# Sequence changes in a minibinder against a RelE/ParE family toxin

The surface covered by the binder was built mainly from target helices, with a few strand residues beside them, and it mixed apolar side chains with many lysines and arginines. The target was a RelE/ParE family toxin of a type II toxin-antitoxin system from unclassified Sulfuricurvum, and the sequence used may be only one domain of it. Its partner was a minibinder of 81 residues. Structures and outcomes alike were computed, not measured: each verdict on binding is a prediction drawn from a modelled interface.

Target sequence: MRNIKTVVFSKKATYRLTKITDFIYIQTQSESMTLAYMSRLKEYIRDILIHFPESGRKCEEYGKEIRKLVYQGYSILYRLNEPKERVEIVNIFRENLP

Starting binder sequence: DEDEDIEDDFPRRMRQLRKRFRLWFLAFRDITPFDEDGDDDDDDEGVEEFLLERMRKMFSGENRRILREFRREFRREFRRQ

Folding the sequences together gives this model.
Amino acid sequence: MRNIKTVVFSKKATYRLTKITDFIYIQTQSESMTLAYMSRLKEYIRDILIHFPESGRKCEEYGKEIRKLVYQGYSILYRLNEPKERVEIVNIFRENLP
Amino acid sequence: DEDEDIEDDFPRRMRQLRKRFRLWFLAFRDITPFDEDGDDDDDDEGVEEFLLERMRKMFSGENRRILREFRREFRREFRRQ
């Protein structure tokens, strides 16, 4: 069992999160709803990957040691950094967008 | 789609930009973005520095003085929180 203490987001994943934030705000026109949505998204990612860091499937097409977790249409690409006891989110995107 | 709308109303665009950065800051103040190169012995740049870099890219065709004033205003309003 891996001992994961944190989940961190790369600059690329954070950039993607800003785009998602913009989209949710455009759809809801509500700051509070947008913040709640983004909080739930981050909490889901953190909760799943701290407790089950190997739950994502290995996806070598995105890189060596990359795993993919899917949630609400988002593909969350991450890798494990065992020396630092953390999961590193490297990208977040939607596969089924037009 | 390839071209930006050159008829944008600058004061309205600036108000929208301030609103977007405030929203991003509130949404991501608990994140410290890392560089995928694994260089973690530099200063841990918080989300504020990340957002300032995004702002610089958004103003690539704009007056640099205006960009400096916006960066200064943003840092004063939100860094202390």

In the starting model, helix 1 of the binder supplied Leu23, Trp24, Leu26 and Phe28, which lay against target residues including Leu17, Thr18, Thr21 and Leu35. Binder Arg20 and Arg22 formed salt bridges with target Asp22 and Glu31. In the following loop, Phe34 met target Val8, Phe9, Ser10 and Glu88, while Asp30 and Asp40 paired with target lysines and an arginine. Helix 2 added Phe50 and Arg54. Each step below changed one or two binder residues and was compared with the baseline, the best design up to that point.

## 1. Phe50Gln

Phe50, in helix 2 of the binder, packed against target Lys11, Thr14 and Tyr15. This change replaced its aromatic ring with a polar amide. The predicted effect was negative, and the baseline stayed as it was. Gln50 held no steady contact with the target, and binder Pro33 also lost Lys11 and Thr14. A likely reason is that a polar side chain could not replace the apolar surface of the ring.

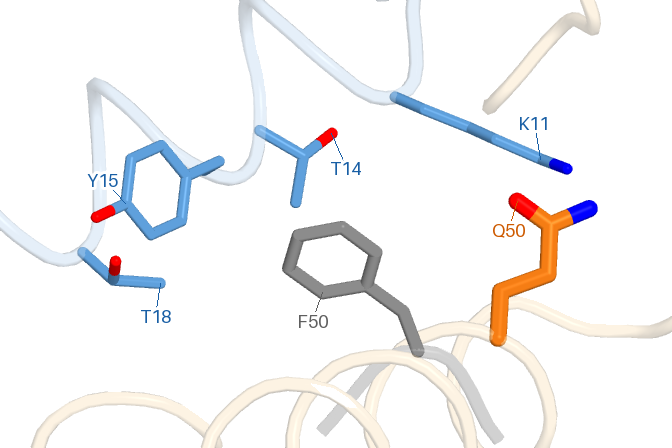
Close-up of Phe50Gln, with the old side chain in gray, the new one in orange and target residues Lys11, Thr14, Tyr15 and Thr18 in blue. The close-ups each come from a single predicted structure, whose polar contacts are dashed; the text goes by what most predictions agree on, which may be fewer bonds.

## 2. Asp42Gly

Asp42 sat in a binder loop and made no steady contact with the target. The change to glycine removed its side chain and its negative charge. The predicted effect was neutral, so the baseline was kept. Gly42 touched nothing either, although binder Leu23 lost target Thr34 and Glu36 lost Ser10. With no direct contact at stake, a small effect was plausible.

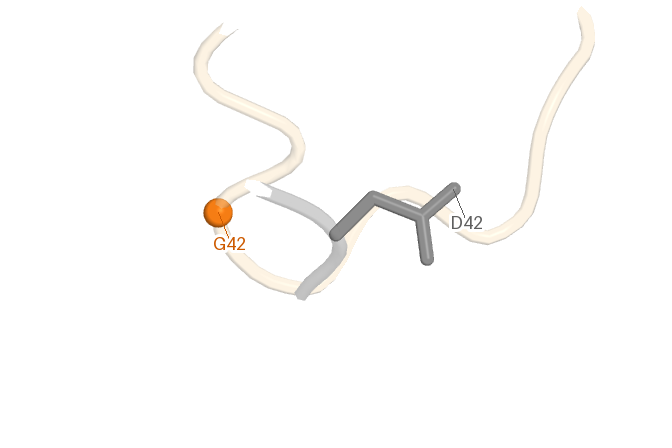
Close-up of Asp42Gly, with the old binder laid onto the new pose and no target residue close enough to be drawn.

## 3. Pro33Trp with Arg54Glu

Two changes were made together. Pro33, in the loop after helix 1, packed on target Lys11 and Thr14; Arg54, in helix 2, packed on target Tyr15. The pair had a negative predicted effect and was not carried forward. Trp33 reached target Phe9 and Lys11 but lost Thr14, while Glu54 made only marginal contact with Tyr15. Binder Phe34 also lost its backbone hydrogen bond with Lys11. The bulk of tryptophan may have disturbed the loop, but the two changes cannot be separated.

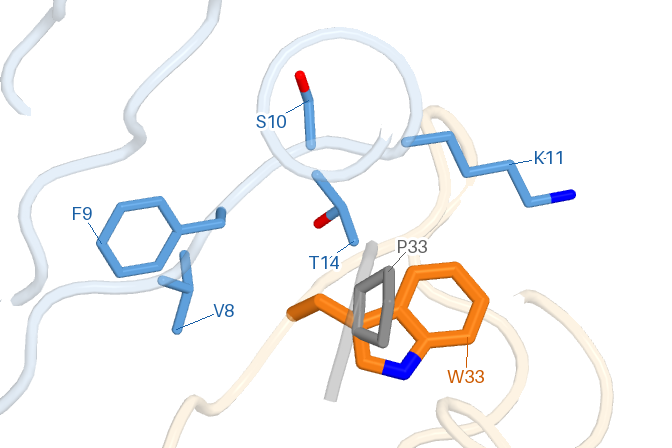
Close-up of Pro33Trp with target residues Val8, Phe9, Ser10, Lys11 and Thr14.

## 4. Phe28Leu with Arg54Gln

Phe28, near the end of helix 1, packed on target Leu17, Thr18, Thr21 and Met38. It became leucine, while Arg54, which lay against target Tyr15, became glutamine. The predicted effect was positive, and the design with both changes became the new baseline. Leu28 kept Leu17 and Thr18, binder Ala27 took up the contact with Met38, and Gln54 met Tyr15 only marginally. The smaller, still apolar leucine may have suited this patch, though the gain cannot be assigned to either change alone.

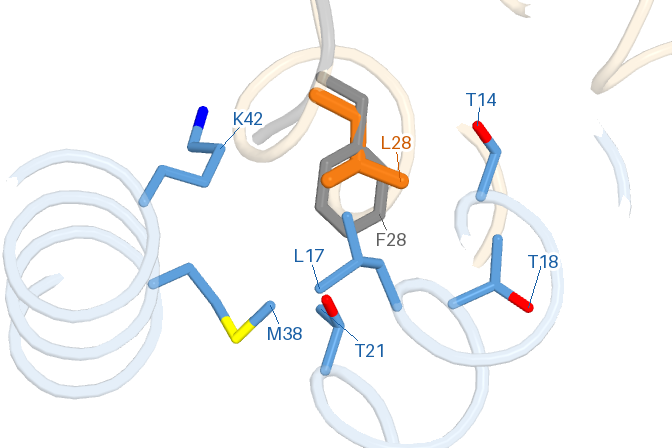
Close-up of Phe28Leu with target residues Leu17, Thr14, Thr18, Thr21, Met38 and Lys42.

## 5. Glu45Met

Glu45 lay in the loop before helix 2 and had no steady target contact. Methionine exchanged its charge for an apolar side chain. No clear shift was predicted, and the baseline remained. Met45 packed on target Lys11, and binder Asp43 gained a salt bridge with Arg86. Against that, Pro33 lost Lys11 and Thr14, and Leu28 lost Thr18. These gains and losses may have offset one another.

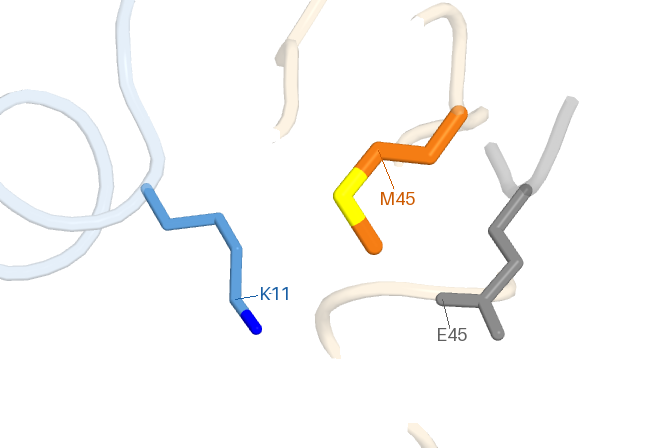
Close-up of Glu45Met with target residue Lys11.

## 6. Phe34His with Asp39Tyr

Loop residue Phe34 packed on target Val8, Phe9, Ser10 and Glu88, and its backbone hydrogen-bonded with the backbones of Phe9 and Lys11. It was changed to histidine, together with Asp39Tyr at a loop position without steady contact. The predicted effect of the pair was neutral; neither change was kept. His34 packed only on Val8 but retained both backbone hydrogen bonds. Tyr39 came only marginally near Lys84, while binder Asp41 gained salt bridges with Lys84 and Arg86. Those new charge pairs may have made up for the lost packing.

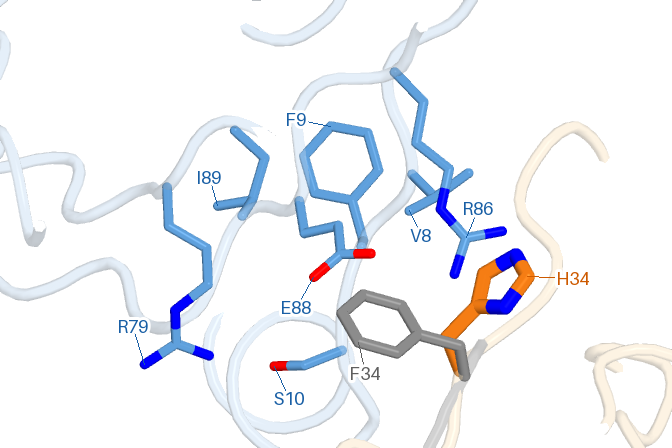
Close-up of Phe34His with target residues Val8, Phe9, Ser10, Arg79, Arg86, Glu88 and Ile89.

## 7. Phe34Ile

The same phenylalanine, with the same packing and backbone hydrogen bonds, was next changed alone to isoleucine, which is apolar but not aromatic. Again the predicted effect was neutral, and Phe34 stayed in the baseline. Ile34 still packed on target Val8 and Glu88, and both backbone hydrogen bonds survived. An aromatic ring therefore did not appear essential here, perhaps because the backbone contacts did not depend on it.

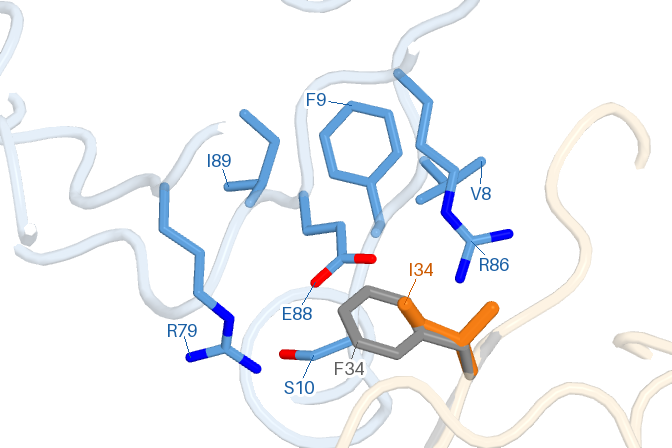
Close-up of Phe34Ile with target residues Val8, Phe9, Ser10, Arg79, Arg86, Glu88 and Ile89.

## 8. Phe50Tyr

This step returned to Phe50 and its contacts with target Lys11, Thr14 and Tyr15. Tyrosine kept the ring and added a hydroxyl group. The change was predicted to have a negative effect and was set aside. The Tyr50 side chain hydrogen-bonded to the backbone of Lys11 and packed on Lys11 and Thr14, but it lost Tyr15. Binder Pro33 again gave up Lys11 and Thr14. The added polarity may have suited this contact poorly, even with a new hydrogen bond.

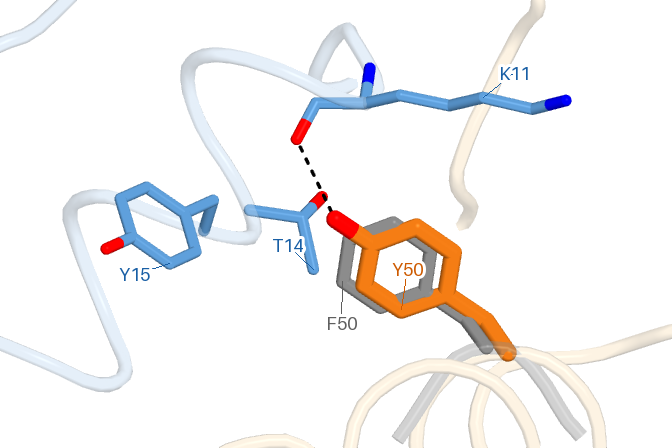
Close-up of Phe50Tyr with target residues Lys11, Thr14 and Tyr15.

## 9. Leu28Pro

Leu28, introduced in step 4, packed on target Leu17 and Thr18 from helix 1. Here it was changed to proline. The predicted effect was strongly negative, and leucine was retained. The model could not place the variant reliably against the target, so no new contacts can be described. Proline fits poorly inside a helix, so a disturbed helix 1 is a plausible cause.

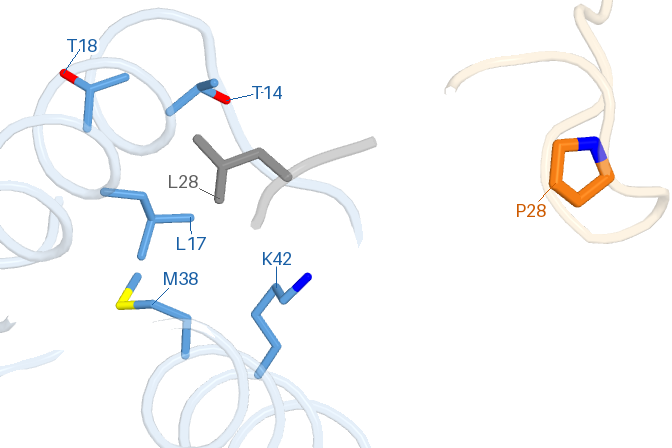
Close-up of Leu28Pro, laid onto the earlier design's pose, with target residues Thr14, Leu17, Thr18, Met38 and Lys42.

## 10. Arg20Lys

Arg20 of helix 1 packed on target Asp22 and formed a salt bridge with it, while lying close to the like-charged target Lys19. Lysine preserved the positive charge. The predicted effect was neutral, and the baseline did not change. Lys20 kept the salt bridge with Asp22, and the binder's own Lys19 gained a hydrogen bond to target Tyr25. Conserved charge probably explains why so little shifted.

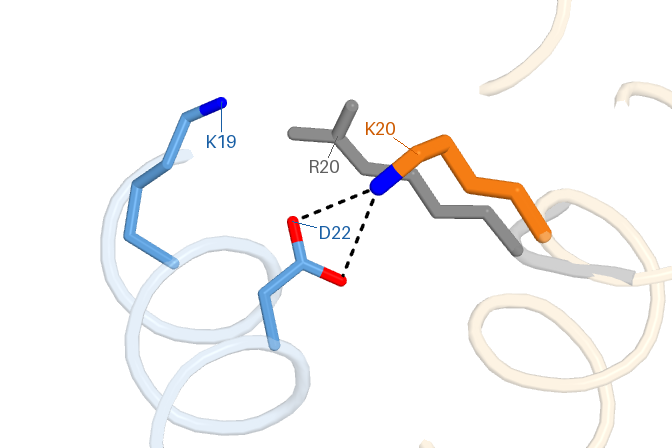
Close-up of Arg20Lys with target residues Lys19 and Asp22.

## 11. Phe78Val

Phe78 lay in helix 3 of the binder, away from the target, with no steady contact. Valine gave a smaller apolar side chain. The predicted effect was positive, and Val78 was carried into a new baseline. It too made no steady target contact, and the only listed difference was the loss of packing between binder Leu23 and target Thr34. The contacts do not explain the gain.

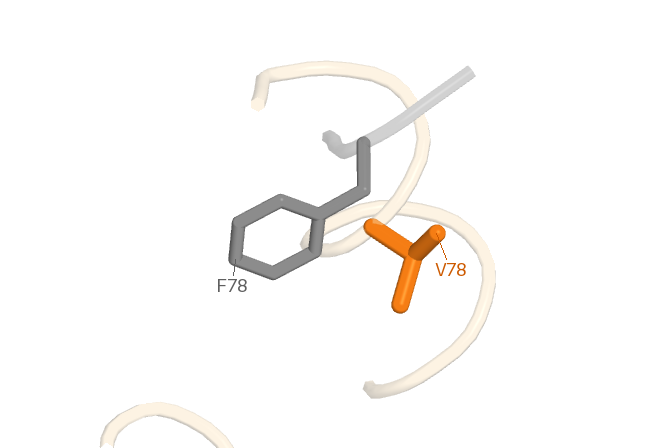
Close-up of Phe78Val, with no target residue close enough to be drawn.

## 12. Pro33Val

Pro33 was revisited while it packed on target Lys11 and Thr14. Valine is also compact and apolar. The predicted effect was neutral, so proline remained. Val33 kept both contacts, and neighboring Thr32 gained packing on Val8 and a backbone hydrogen bond with Phe9. Ile31 exchanged Lys42 for Thr14. Similar size and polarity may account for the even result.

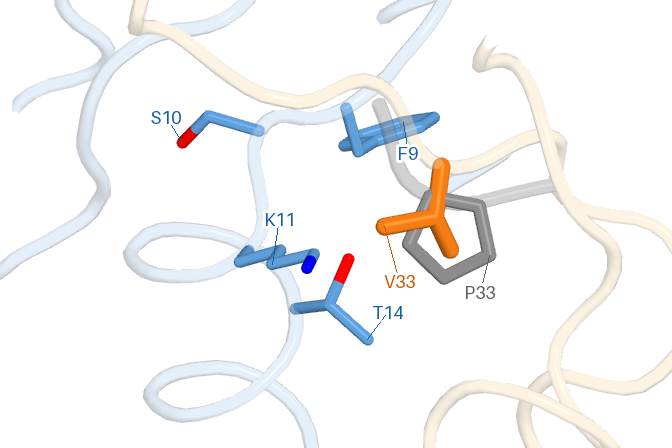
Close-up of Pro33Val with target residues Phe9, Ser10, Lys11 and Thr14.

## 13. Arg22Leu with Phe50Met

Arg22 in helix 1 formed a salt bridge with target Glu31, and Phe50 packed on Lys11, Thr14 and Tyr15. Both were replaced by apolar side chains. Together they had a neutral predicted effect, and neither was adopted. Leu22 made no steady contact, while Met50 held only Thr14. Methionine may have preserved some of the apolar character needed at position 50, but the pairing hides what each change did.

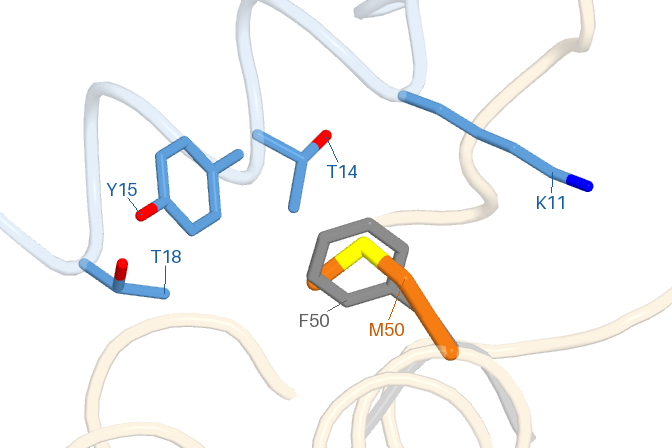
Close-up of Phe50Met with target residues Lys11, Thr14, Tyr15 and Thr18.

## 14. Trp24Gln

Trp24 in helix 1 packed on target Thr18, Thr21 and Asp22, and its side chain hydrogen-bonded to Asp22 and to the backbone of Thr18. Glutamine was smaller and not aromatic. The predicted effect was neutral; tryptophan stayed. Gln24 kept its packing on Thr18 and the hydrogen bond to Asp22, and binder Leu23 regained Thr34. The surviving polar contact may have limited the cost.

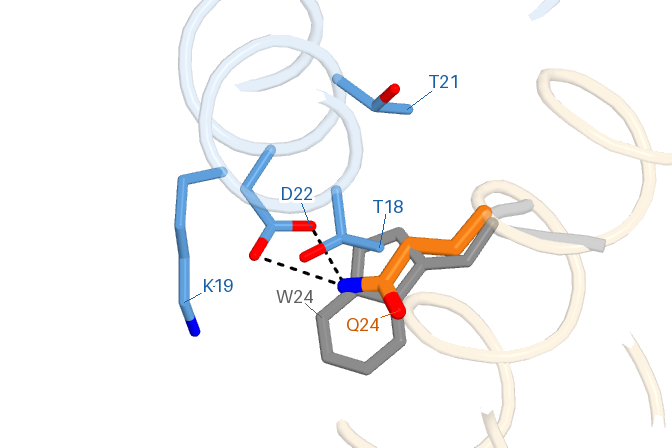
Close-up of Trp24Gln with target residues Thr18, Lys19, Thr21 and Asp22.

## 15. Asp40Glu

Loop residue Asp40 formed a salt bridge with target Lys84. Glutamate carried the same charge on a longer side chain. Little difference was predicted, and the baseline was unchanged. Glu40 made no steady target contact, so the salt bridge was lost. It may have contributed little to begin with.

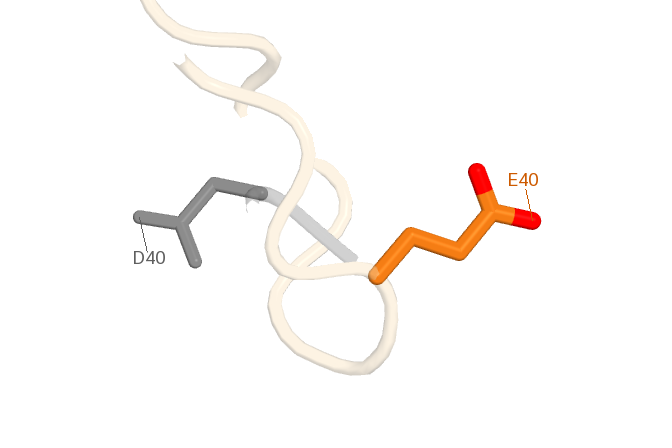
Close-up of Asp40Glu, with the old binder laid onto the new pose and no target residue close enough to be drawn.

## 16. Trp24Tyr

Trp24, still packed on target Thr18, Thr21 and Asp22 and hydrogen-bonded to Asp22 and the Thr18 backbone, was now changed to another aromatic residue. The predicted effect was neutral once more, and the change was not kept. Tyr24 retained all the packing and the hydrogen bond to Asp22, losing only the one to the Thr18 backbone. Its similar aromatic and polar character probably made it an adequate substitute.

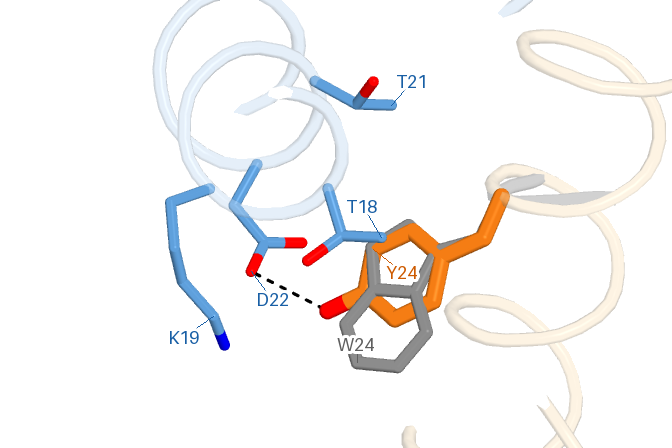
Close-up of Trp24Tyr with target residues Thr18, Lys19, Thr21 and Asp22.

## 17. Asp35Gln

Asp35, in the loop beside Phe34, formed a salt bridge with target Lys11. Glutamine removed the charge. The predicted effect was neutral, and aspartate remained in the baseline. Gln35 made only marginal contact with Lys11, as expected of a side chain that cannot form a salt bridge. This single charge pair therefore seemed dispensable in the model.

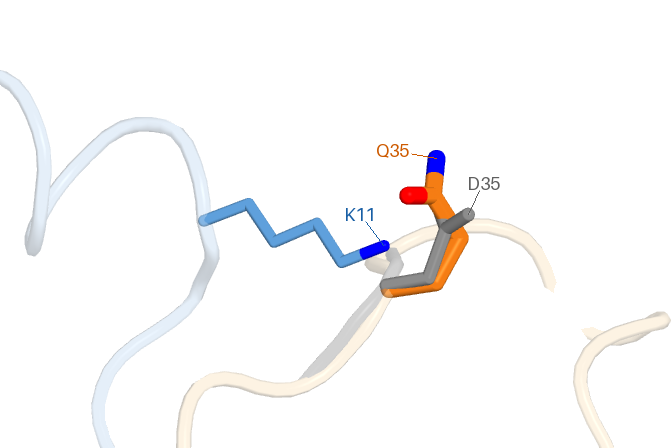
Close-up of Asp35Gln with target residue Lys11.

## 18. Val47Tyr with Phe50Tyr

Val47, in helix 2, made marginal contact with target Thr14, while Phe50 packed on Lys11, Thr14 and Tyr15. Both became tyrosine. The predicted effect was strongly negative, and the baseline was kept. Tyr47 made no steady contact. The Tyr50 side chain hydrogen-bonded to the Lys11 backbone but packed only on Lys11, and binder Pro33 lost Lys11 and Thr14. Phe50Tyr alone had been negative on an earlier baseline; the bulk of Tyr47 may have added to the harm, but it was never tested alone.

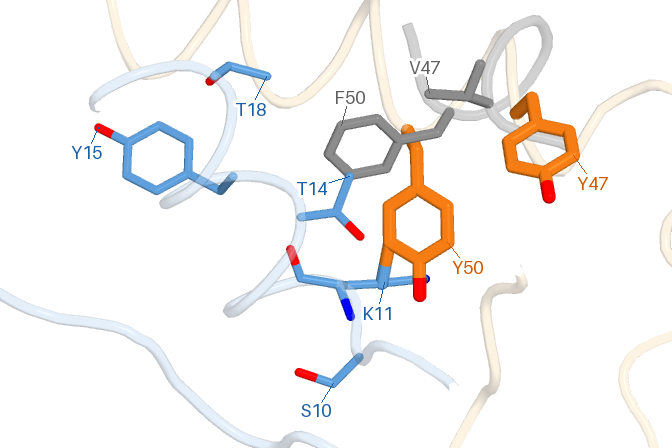
Close-up of Phe50Tyr and Val47Tyr with target residues Ser10, Lys11, Thr14, Tyr15 and Thr18.

## 19. Arg20His

Arg20 formed its salt bridge with target Asp22 and lay near Lys19. Histidine, the replacement, is largely uncharged at neutral pH. The predicted effect was negative, and arginine stayed. His20 packed on Asp22 and hydrogen-bonded to it, while binder Trp24 lost its hydrogen bond to the Thr18 backbone. Weaker positive charge opposite Asp22 is a likely reason, consistent with the neutral result for lysine.

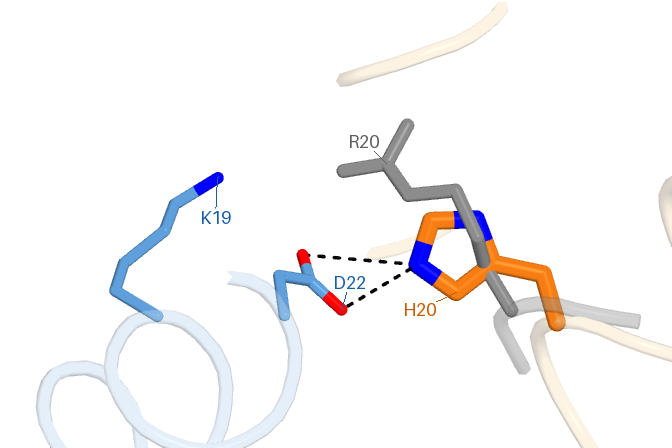
Close-up of Arg20His with target residues Lys19 and Asp22.

## The final design and what the target favored

The best design was the baseline reached at step 11. It carried Phe28Leu, Arg54Gln and Phe78Val, and its predicted effect relative to the start was strongly positive.

Final binder sequence: DEDEDIEDDFPRRMRQLRKRFRLWFLALRDITPFDEDGDDDDDDEGVEEFLLEQMRKMFSGENRRILREFRREFRREVRRQ

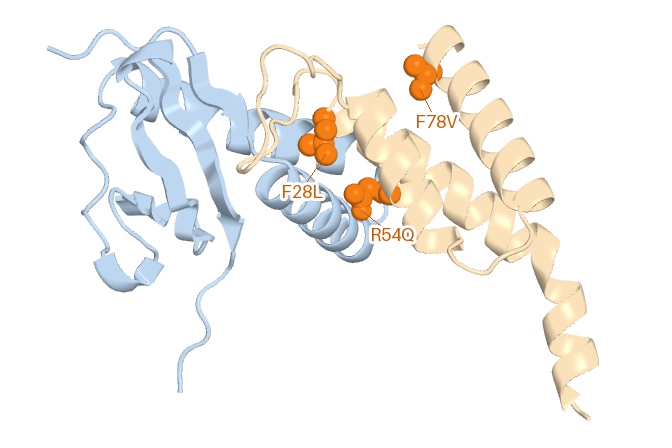
The whole final complex, with the target in pale blue, the binder in pale orange and the side chains that differ from the start as orange spheres.

The predictions favored a large apolar side chain at position 50, facing target Lys11, Thr14 and Tyr15. Phenylalanine served best there: glutamine and tyrosine were both negative, and methionine was tolerated only in company with Arg22Leu. At position 28, against Leu17 and Thr18, they favored a helix-compatible apolar residue. Leucine arrived in a favorable pair, so its own share is uncertain, but proline was clearly to be avoided.

Position 20 called for a full positive charge opposite target Asp22, supplied equally well by arginine or lysine and less well by histidine. Other positions were more forgiving. Trp24 could become tyrosine or glutamine, each of which kept the hydrogen bond to Asp22, and Phe34 could become isoleucine while its backbone hydrogen bonds held. Compact proline or valine suited position 33; tryptophan there appeared only in an unfavorable pair. The salt bridges of Asp35 and Asp40 with target lysines could each be lost singly without a clear predicted penalty.

Two cautions remain. New contacts did not guarantee a better prediction, as Tyr50 showed with its added hydrogen bond. Nor did every gain arise at the interface: Phe78Val helped from a position that never touched the target, for reasons the contacts leave open.